Mutations in a minibinder designed against a RapZ C-terminal domain

The target is a RapZ C-terminal domain-containing protein from Bacteroidota.

Target sequence: MGEVFVFDCRGILNPGREEIYKTKTGKDIEVIQYLESKTKMPEFLRHVFDVVDTQVEDFLQRGFEDMMISFGCTGGQHRSVYAAERTAAHLRDKYGIEHIDVLHMEQSPHDRNRSFGGQL

Starting binder sequence: QFADALSDSRRRRILIMDLDGVFTDEVLDRFAQIVARWLRRYGVDDYRFERRNNVYLFYPEDADRRSFSFDEFQELMDELRDLLEEVRRERRRR

Co-folded model of the target and the binder:
Amino acid sequence: MGEVFVFDCRGILNPGREEIYKTKTGKDIEVIQYLESKTKMPEFLRHVFDVVDTQVEDFLQRGFEDMMISFGCTGGQHRSVYAAERTAAHLRDKYGIEHIDVLHMEQSPHDRNRSFGGQL
Amino acid sequence: QFADALSDSRRRRILIMDLDGVFTDEVLDRFAQIVARWLRRYGVDDYRFERRNNVYLFYPEDADRRSFSFDEFQELMDELRDLLEEVRRERRRR
């Protein structure tokens, strides 16, 4: 059976409390740098990856099944946007998984197509 | 015996959902009900729901483990998408 994970980002410091980030999203390098250097996001994602990687490796050994990973937050388009994109990048980079869809439910179609600034 | 796993690789996909702006305890409960109903529809009646450090896990008991086809998984995704659209509409009415 495939796994369903839901991760709660609401406890991570909200970049949207700073005026300079209110018009930006978790795909913009300024927000990415803030989350990675000024918040607990790196520690949070380390735990996310520990859980997710364990299940992914099991699927690869015995036949890969479907997996759904959700990230939740209260708004601003920062924390869960970043977490979703970083997790997708992690799985692609570490395991070579090509069939990963990332859905940003509250972004416009235009914003969904913007590049993730990522691994600078 | 394991050749079938290779033929099924295109059914194996990872969906990552960003629920920013819609995530509440009510929405999470509605999510859980949809997942549970979907599991029951396909014969998975014995499952556990666990909350661990802001992670919510749904998994079947050993006797009910099975693989899902692409269409079965897509059905779950469609229902969850419909929920999120409904939640979005409810928020706009407020």

All structures here are computer models, and every effect on binding is predicted from them rather than measured.

1. Once I16V, M17V, F58I and Y59R are introduced, the predicted interaction with the target strengthens. In the binder's first strand, both valines preserve the backbone hydrogen bonds; V16 touches fewer target side chains than isoleucine, while V17 adds target M105. In the third strand, I58 gains a backbone hydrogen bond to target V4, and R59 forms a salt bridge with target E3, which tyrosine only grazed. Charge pairing and strand-favoring branched residues may both help. This mutant becomes the parent, the design on which further mutations are made.

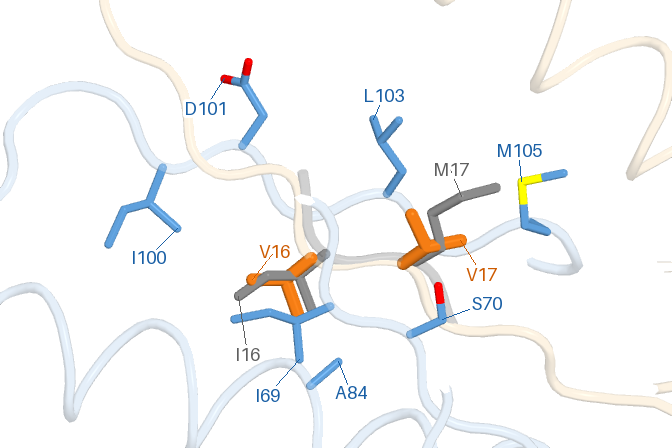
I16V and M17V beside target I69, S70, A84, L103 and M105, with old side chains gray, new ones orange and target residues blue. Throughout, dashed lines are the polar contacts of just the one model drawn; the description keeps to bonds found in a majority of the models.

2. Modeling suggests that, with R12G and L80I, the binder gains a great deal of affinity. Loop position 12 only skims target F64 and E65 as either residue, whereas I80, in the second helix, settles against target M105, which leucine hardly reached. Glycine may ease the turn into the first strand, but these modest contact changes do not explain so large a gain. Both mutations are carried forward.

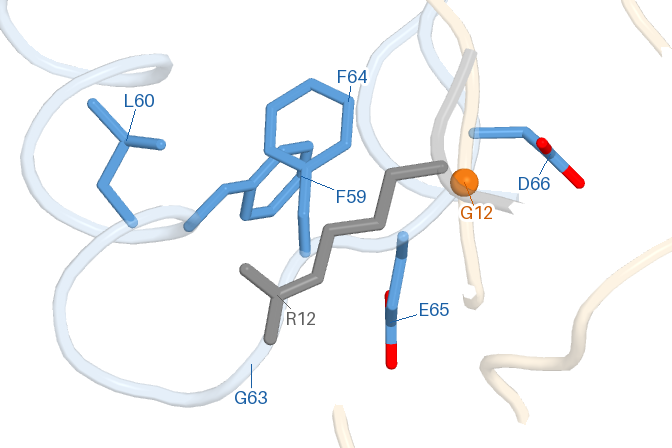
R12G near target F59, F64, E65 and D66.

3. Predicted binding after L15V, L19P and V35I is far worse than the parent's. V15 keeps its strand hydrogen bonds but trades target M68 and D101 for L103, and I35, in the first helix, adds target M68. Binder L19 lay against target S70 and F71 and hydrogen-bonded to the F71 backbone. Proline, which has no amide hydrogen, loses these interactions and is the likeliest cause. The parent stays.

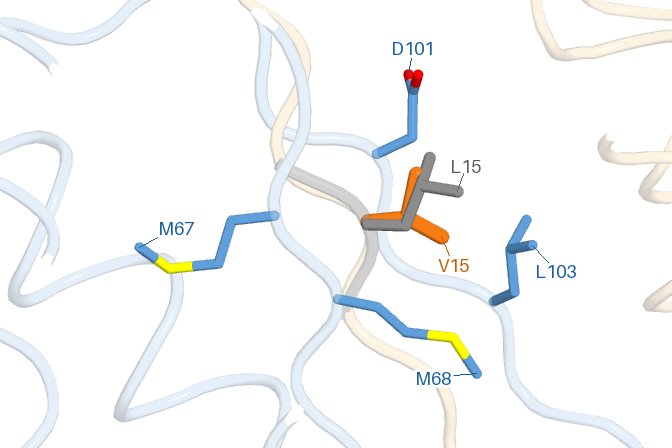
L15V beside target M67, M68, D101 and L103.

4. With V16I and F70R in place, the modeled interaction weakens, and the parent is kept. The restored isoleucine adds target T87 and I100 to the nonpolar surface that valine already touches, while binder position 70 has no lasting target contact as either residue. The extra contact brings no net benefit: isoleucine may crowd the site, or arginine may unsettle the binder's second helix.

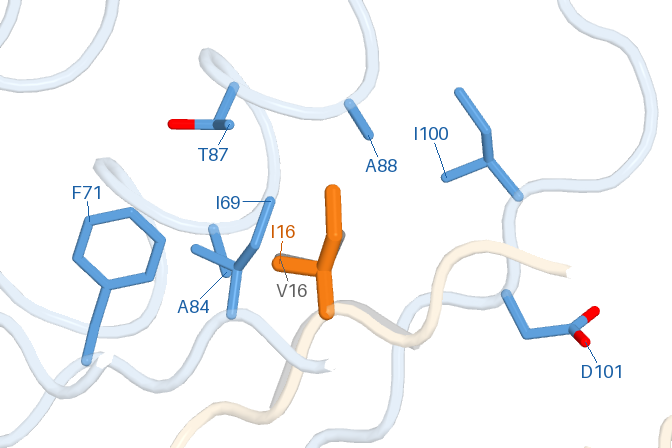
V16I among target F71, A84, T87, A88 and I100.

5. Modeling suggests that the binder loses much of its affinity upon R10A, L19M, F23Y and V55A. Binder position 10 is peripheral, and A55 still touches target F7. M19 keeps the backbone bond to target F71 but no longer rests against S70 and F71. Y23 loses target V6 and D8 and the hydrogen bond to T74. A looser fit of the loop bearing both residues is a plausible cause. The mutant is discarded.

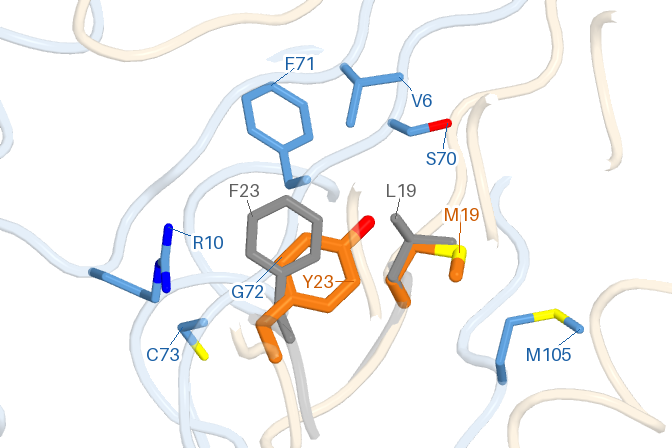
F23Y and L19M near target V6, R10, S70, F71, G72 and C73.

6. After Q1S, A5E, L28R and S67P, binding is expected to fall far below the parent's. Binder positions 1 and 5 make no stable target contact, and 67 only brushes target D66. In the first helix, R28 gives up leucine's nonpolar contact with target V6 and brings a positive charge close to target R10, which probably repels it. Binder R66, next to the new proline, also loses its backbone bond to target M1. None of these mutations is kept.

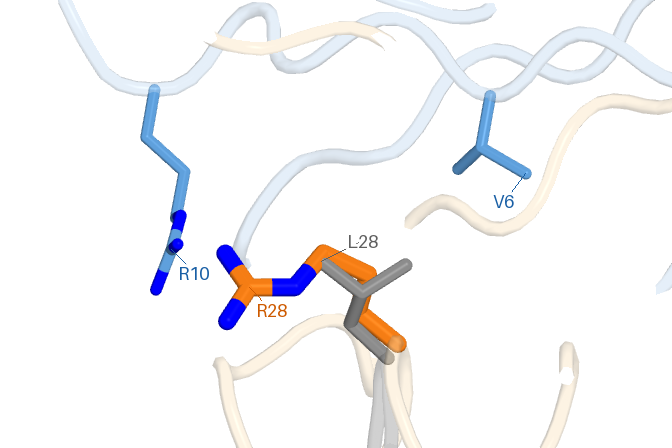
L28R beside target V6 and R10.

7. Once L57F and I58L are introduced, the predicted interaction weakens. In the third strand, F57 retains target F5 but loses E3, while L58 reproduces isoleucine's contact and backbone bond with target V4. The contacts explain little, although a bulky ring or the loss of a β-branched residue could make the strand fit less well. The parent stands.

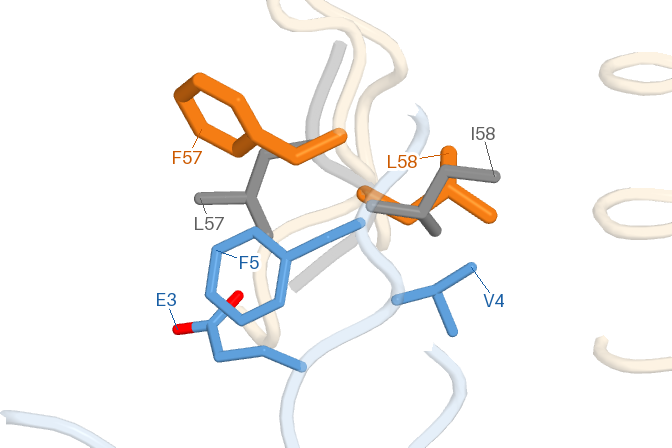
I58L and L57F along target E3, V4 and F5.

8. The models indicate that the binder gains affinity upon D20G and F68Y. Binder D20 hydrogen-bonded to target Q77; glycine instead makes a backbone bond to target C73, and neighboring binder G21 gains one to target E106. Y68, in a later loop, engages target M1 and D66 just as phenylalanine did. Glycine's flexibility probably lets the main chain follow the target's loop more closely, though neither mutation is tested alone. This mutant is the new parent.

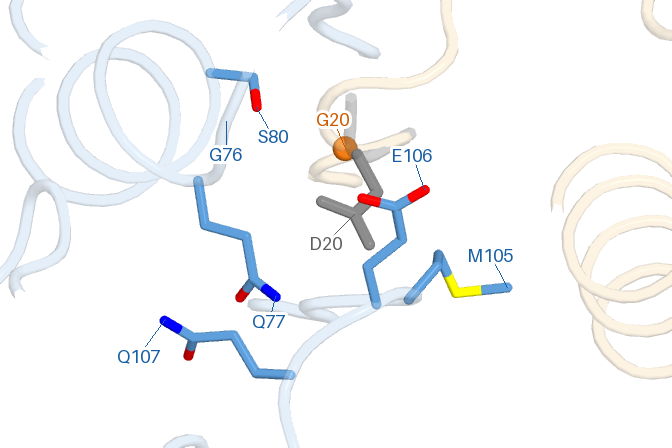
D20G near target G76, Q77, S80 and E106.

9. Predicted binding with V35I and L57I is worse than that of the parent, which is retained. I35 presses more closely on target V4 than valine did, and I57 keeps target F5 but not E3. Farther away, binder L19 loses side-chain contact with target F71, and binder G21 and F23 lose hydrogen bonds to target G75 and T74. The new side chains may displace that loop indirectly.

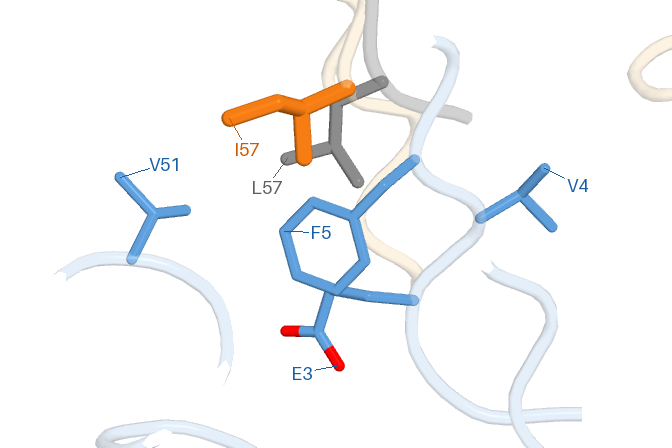
L57I near target E3, V4, F5 and V51.

10. With L19K and R81Q, the predicted interaction weakens sharply, and the mutant is dropped. The model cannot place the binder reliably, so no new contacts can be described. Binder R81, in the second helix, barely reached target M105, whereas L19 fitted against target S70 and F71. Putting a charge in that snug position is the more likely fault.

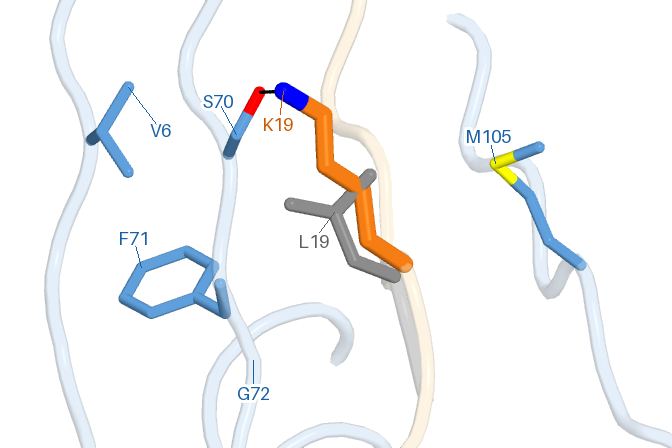
L19K near target V6, S70, F71, G72 and M105.

11. Modeling suggests that the binder retains its affinity upon D45R, Y56M and R81H. Binder position 45 lies away from the interface, and H81 grazes target M105 much as arginine did. M56 preserves both the side-chain contact and the backbone bond with target V6, so the third strand seems not to need an aromatic ring here. The parent is unchanged.

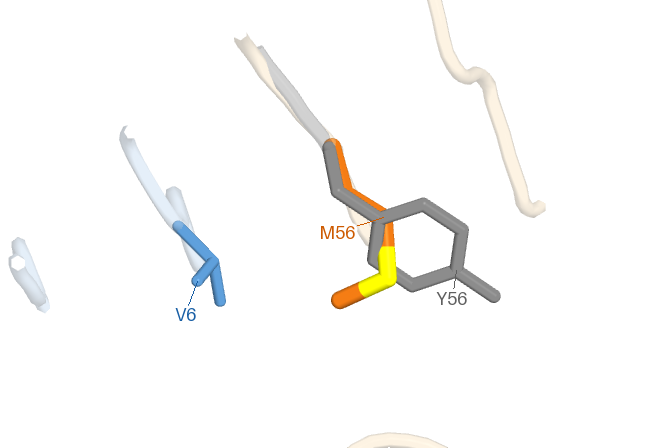
Y56M beside target V6.

12. Binding after G12A, D18P, F23G and L28T is predicted to be far worse than the parent's. Binder D18 hydrogen-bonded to target S80 and H104 and paired with the backbone of L103 and M105; proline loses all of this and touches E106 instead. G23 and T28 largely abandon the surface around target V6. The binder shifts, and A12 now pairs with target H99 and D101, suggesting that the first strand has slipped out of register. The mutant is set aside.

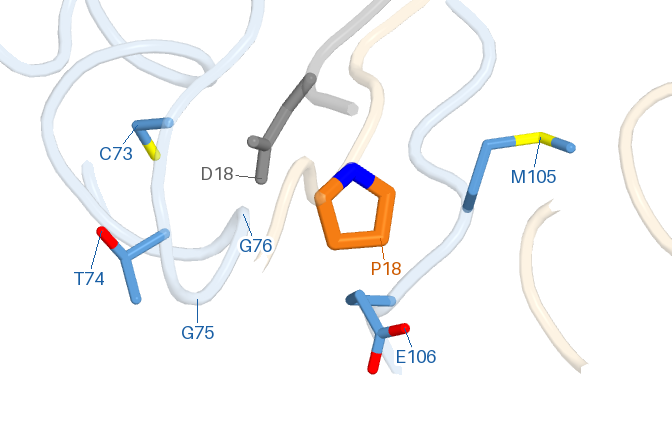
D18P near target C73, T74, M105 and E106, with the old binder laid onto the new pose.

13. Once Y56M, L57T and F73L are introduced, the modeled interaction strengthens. M56 again preserves the contacts with target V6. T57 keeps target F5 and loses E3, as F57 and I57 did, so that loss cannot account for their poorer outcomes. In the second helix, L73 keeps target D66 but releases M1, and binder S67 gains a backbone bond to target F64. Small, strand-favoring threonine may suit position 57, though the credit could lie with L73. All three mutations pass into the parent.

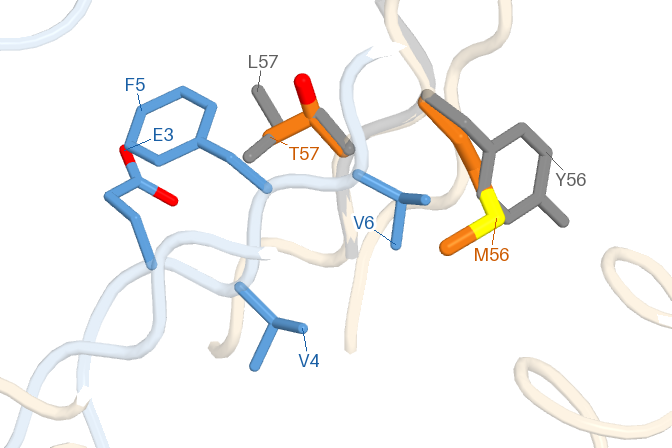
Y56M and L57T along target E3, V4, F5 and V6.

14. In the models, the binder holds its affinity upon A5L and T24S. Both lie in loops: position 5 has no persistent target contact, and position 24 only skims target R10 before and after. Binder F23 loses its hydrogen bond to target T74, apparently at little cost. The parent remains.

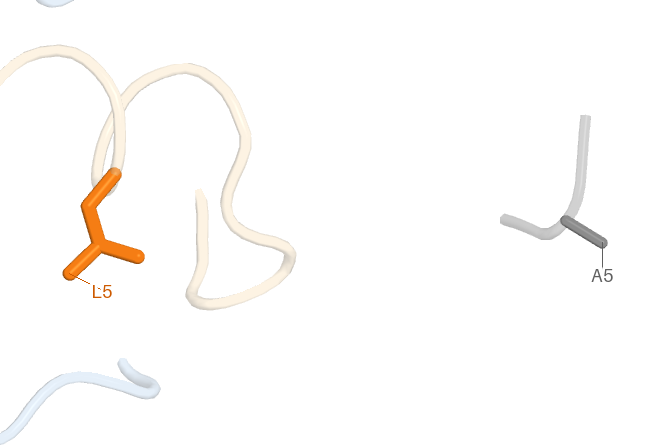
A5L, with the old binder laid onto the new pose and no target residue close enough to draw.

15. Predicted binding after V17L and F31Y is on par with that of the parent, which is kept. L17 adds target L103 to valine's contacts. Y31, in the first helix, uses its hydroxyl to hydrogen-bond to target S70 but loses M68. Binder M77 also leaves target M68, and I80 moves there from M105, so the gains and losses may simply cancel.

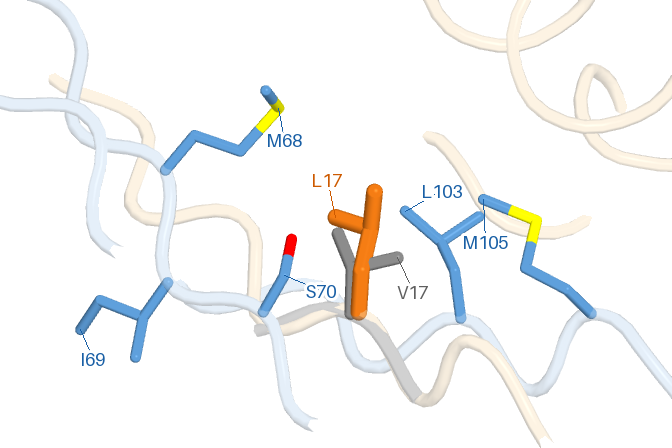
V17L beside target M68, S70, L103 and M105.

16. When I14F and L76F are introduced, the predicted interaction weakens. In the first strand, F14 adds target M67 to the hydrophobic cluster of V56, F59, I97 and I100. In the second helix, F76 makes firmer contact with target M1 and M68. However, binder L19, G21 and F23 lose interactions with target F71, G75 and T74, so the larger rings may wedge the partners apart. The parent is retained.

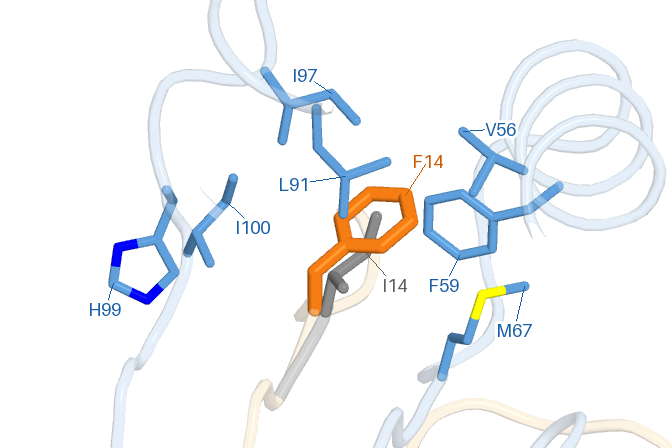
I14F among target V56, F59, M67, I97 and I100.

17. Modeling suggests that affinity is maintained upon F23M and L28M. M23 loses target V6 and D8 but keeps R10, G72 and the hydrogen bonds to C73 and T74, while M28 still covers target V6. Flexible nonpolar side chains appear adequate at both positions. Y23 lost the same V6 and D8 contacts, so that loss alone is unlikely to explain mutant 5. The parent stays.

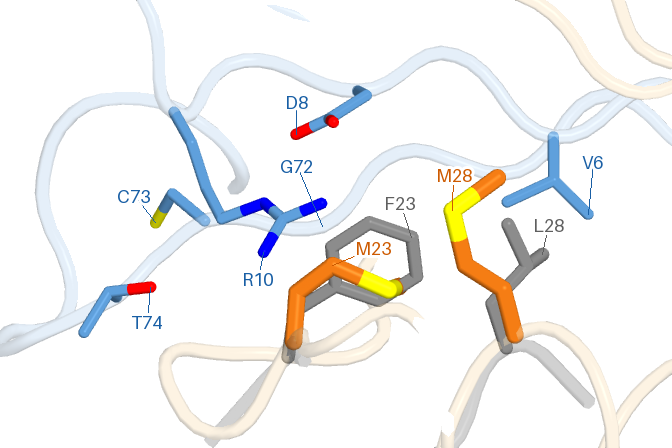
F23M and L28M near target V6, D8, R10, G72 and C73.

The best design overall is mutant 13, which is predicted to bind far better than the starting binder. It carries R12G, I16V, M17V, D20G, Y56M, L57T, F58I, Y59R, F68Y, F73L and L80I.

Final binder sequence: QFADALSDSRRGRILVVDLGGVFTDEVLDRFAQIVARWLRRYGVDDYRFERRNNVMTIRPEDADRRSYSFDELQELMDEIRDLLEEVRRERRRR

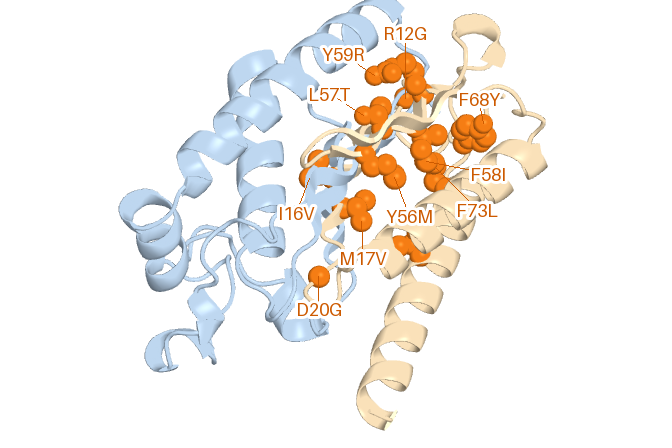
The final complex, with the target pale blue, the binder pale orange and side chains that differ from the start as orange spheres.

The predictions favor a binder that completes the target's sheet. Binder residues 13 to 18 pair with target M67 to F71 on one side and D101 to M105 on the other, while residues 54 to 58 run along target V4 to D8. The first strand does well with aliphatic side chains: isoleucine at 14, leucine at 15, valine at 16, and valine or leucine at 17. It ends in D18, which hydrogen-bonds to target S80 and H104.

Around that strand, the models favor glycine at binder positions 12 and 20, leucine at 19, phenylalanine or methionine at 23, and leucine or methionine at 28, facing target V6. The third strand does best with threonine at 57, isoleucine at 58 and an arginine at 59 to meet target E3. In the second helix, the preferred design has leucine at 73 and isoleucine at 80, the latter against target M105.

The predictions argue against proline at binder positions 18 and 19, any tested replacement for L19, a positive charge at 28 near target R10, and added bulk at 14, 16, 35 or 76, where extra contact accompanies weaker modeled binding. Because every mutant combines several mutations, each of these preferences is an inference.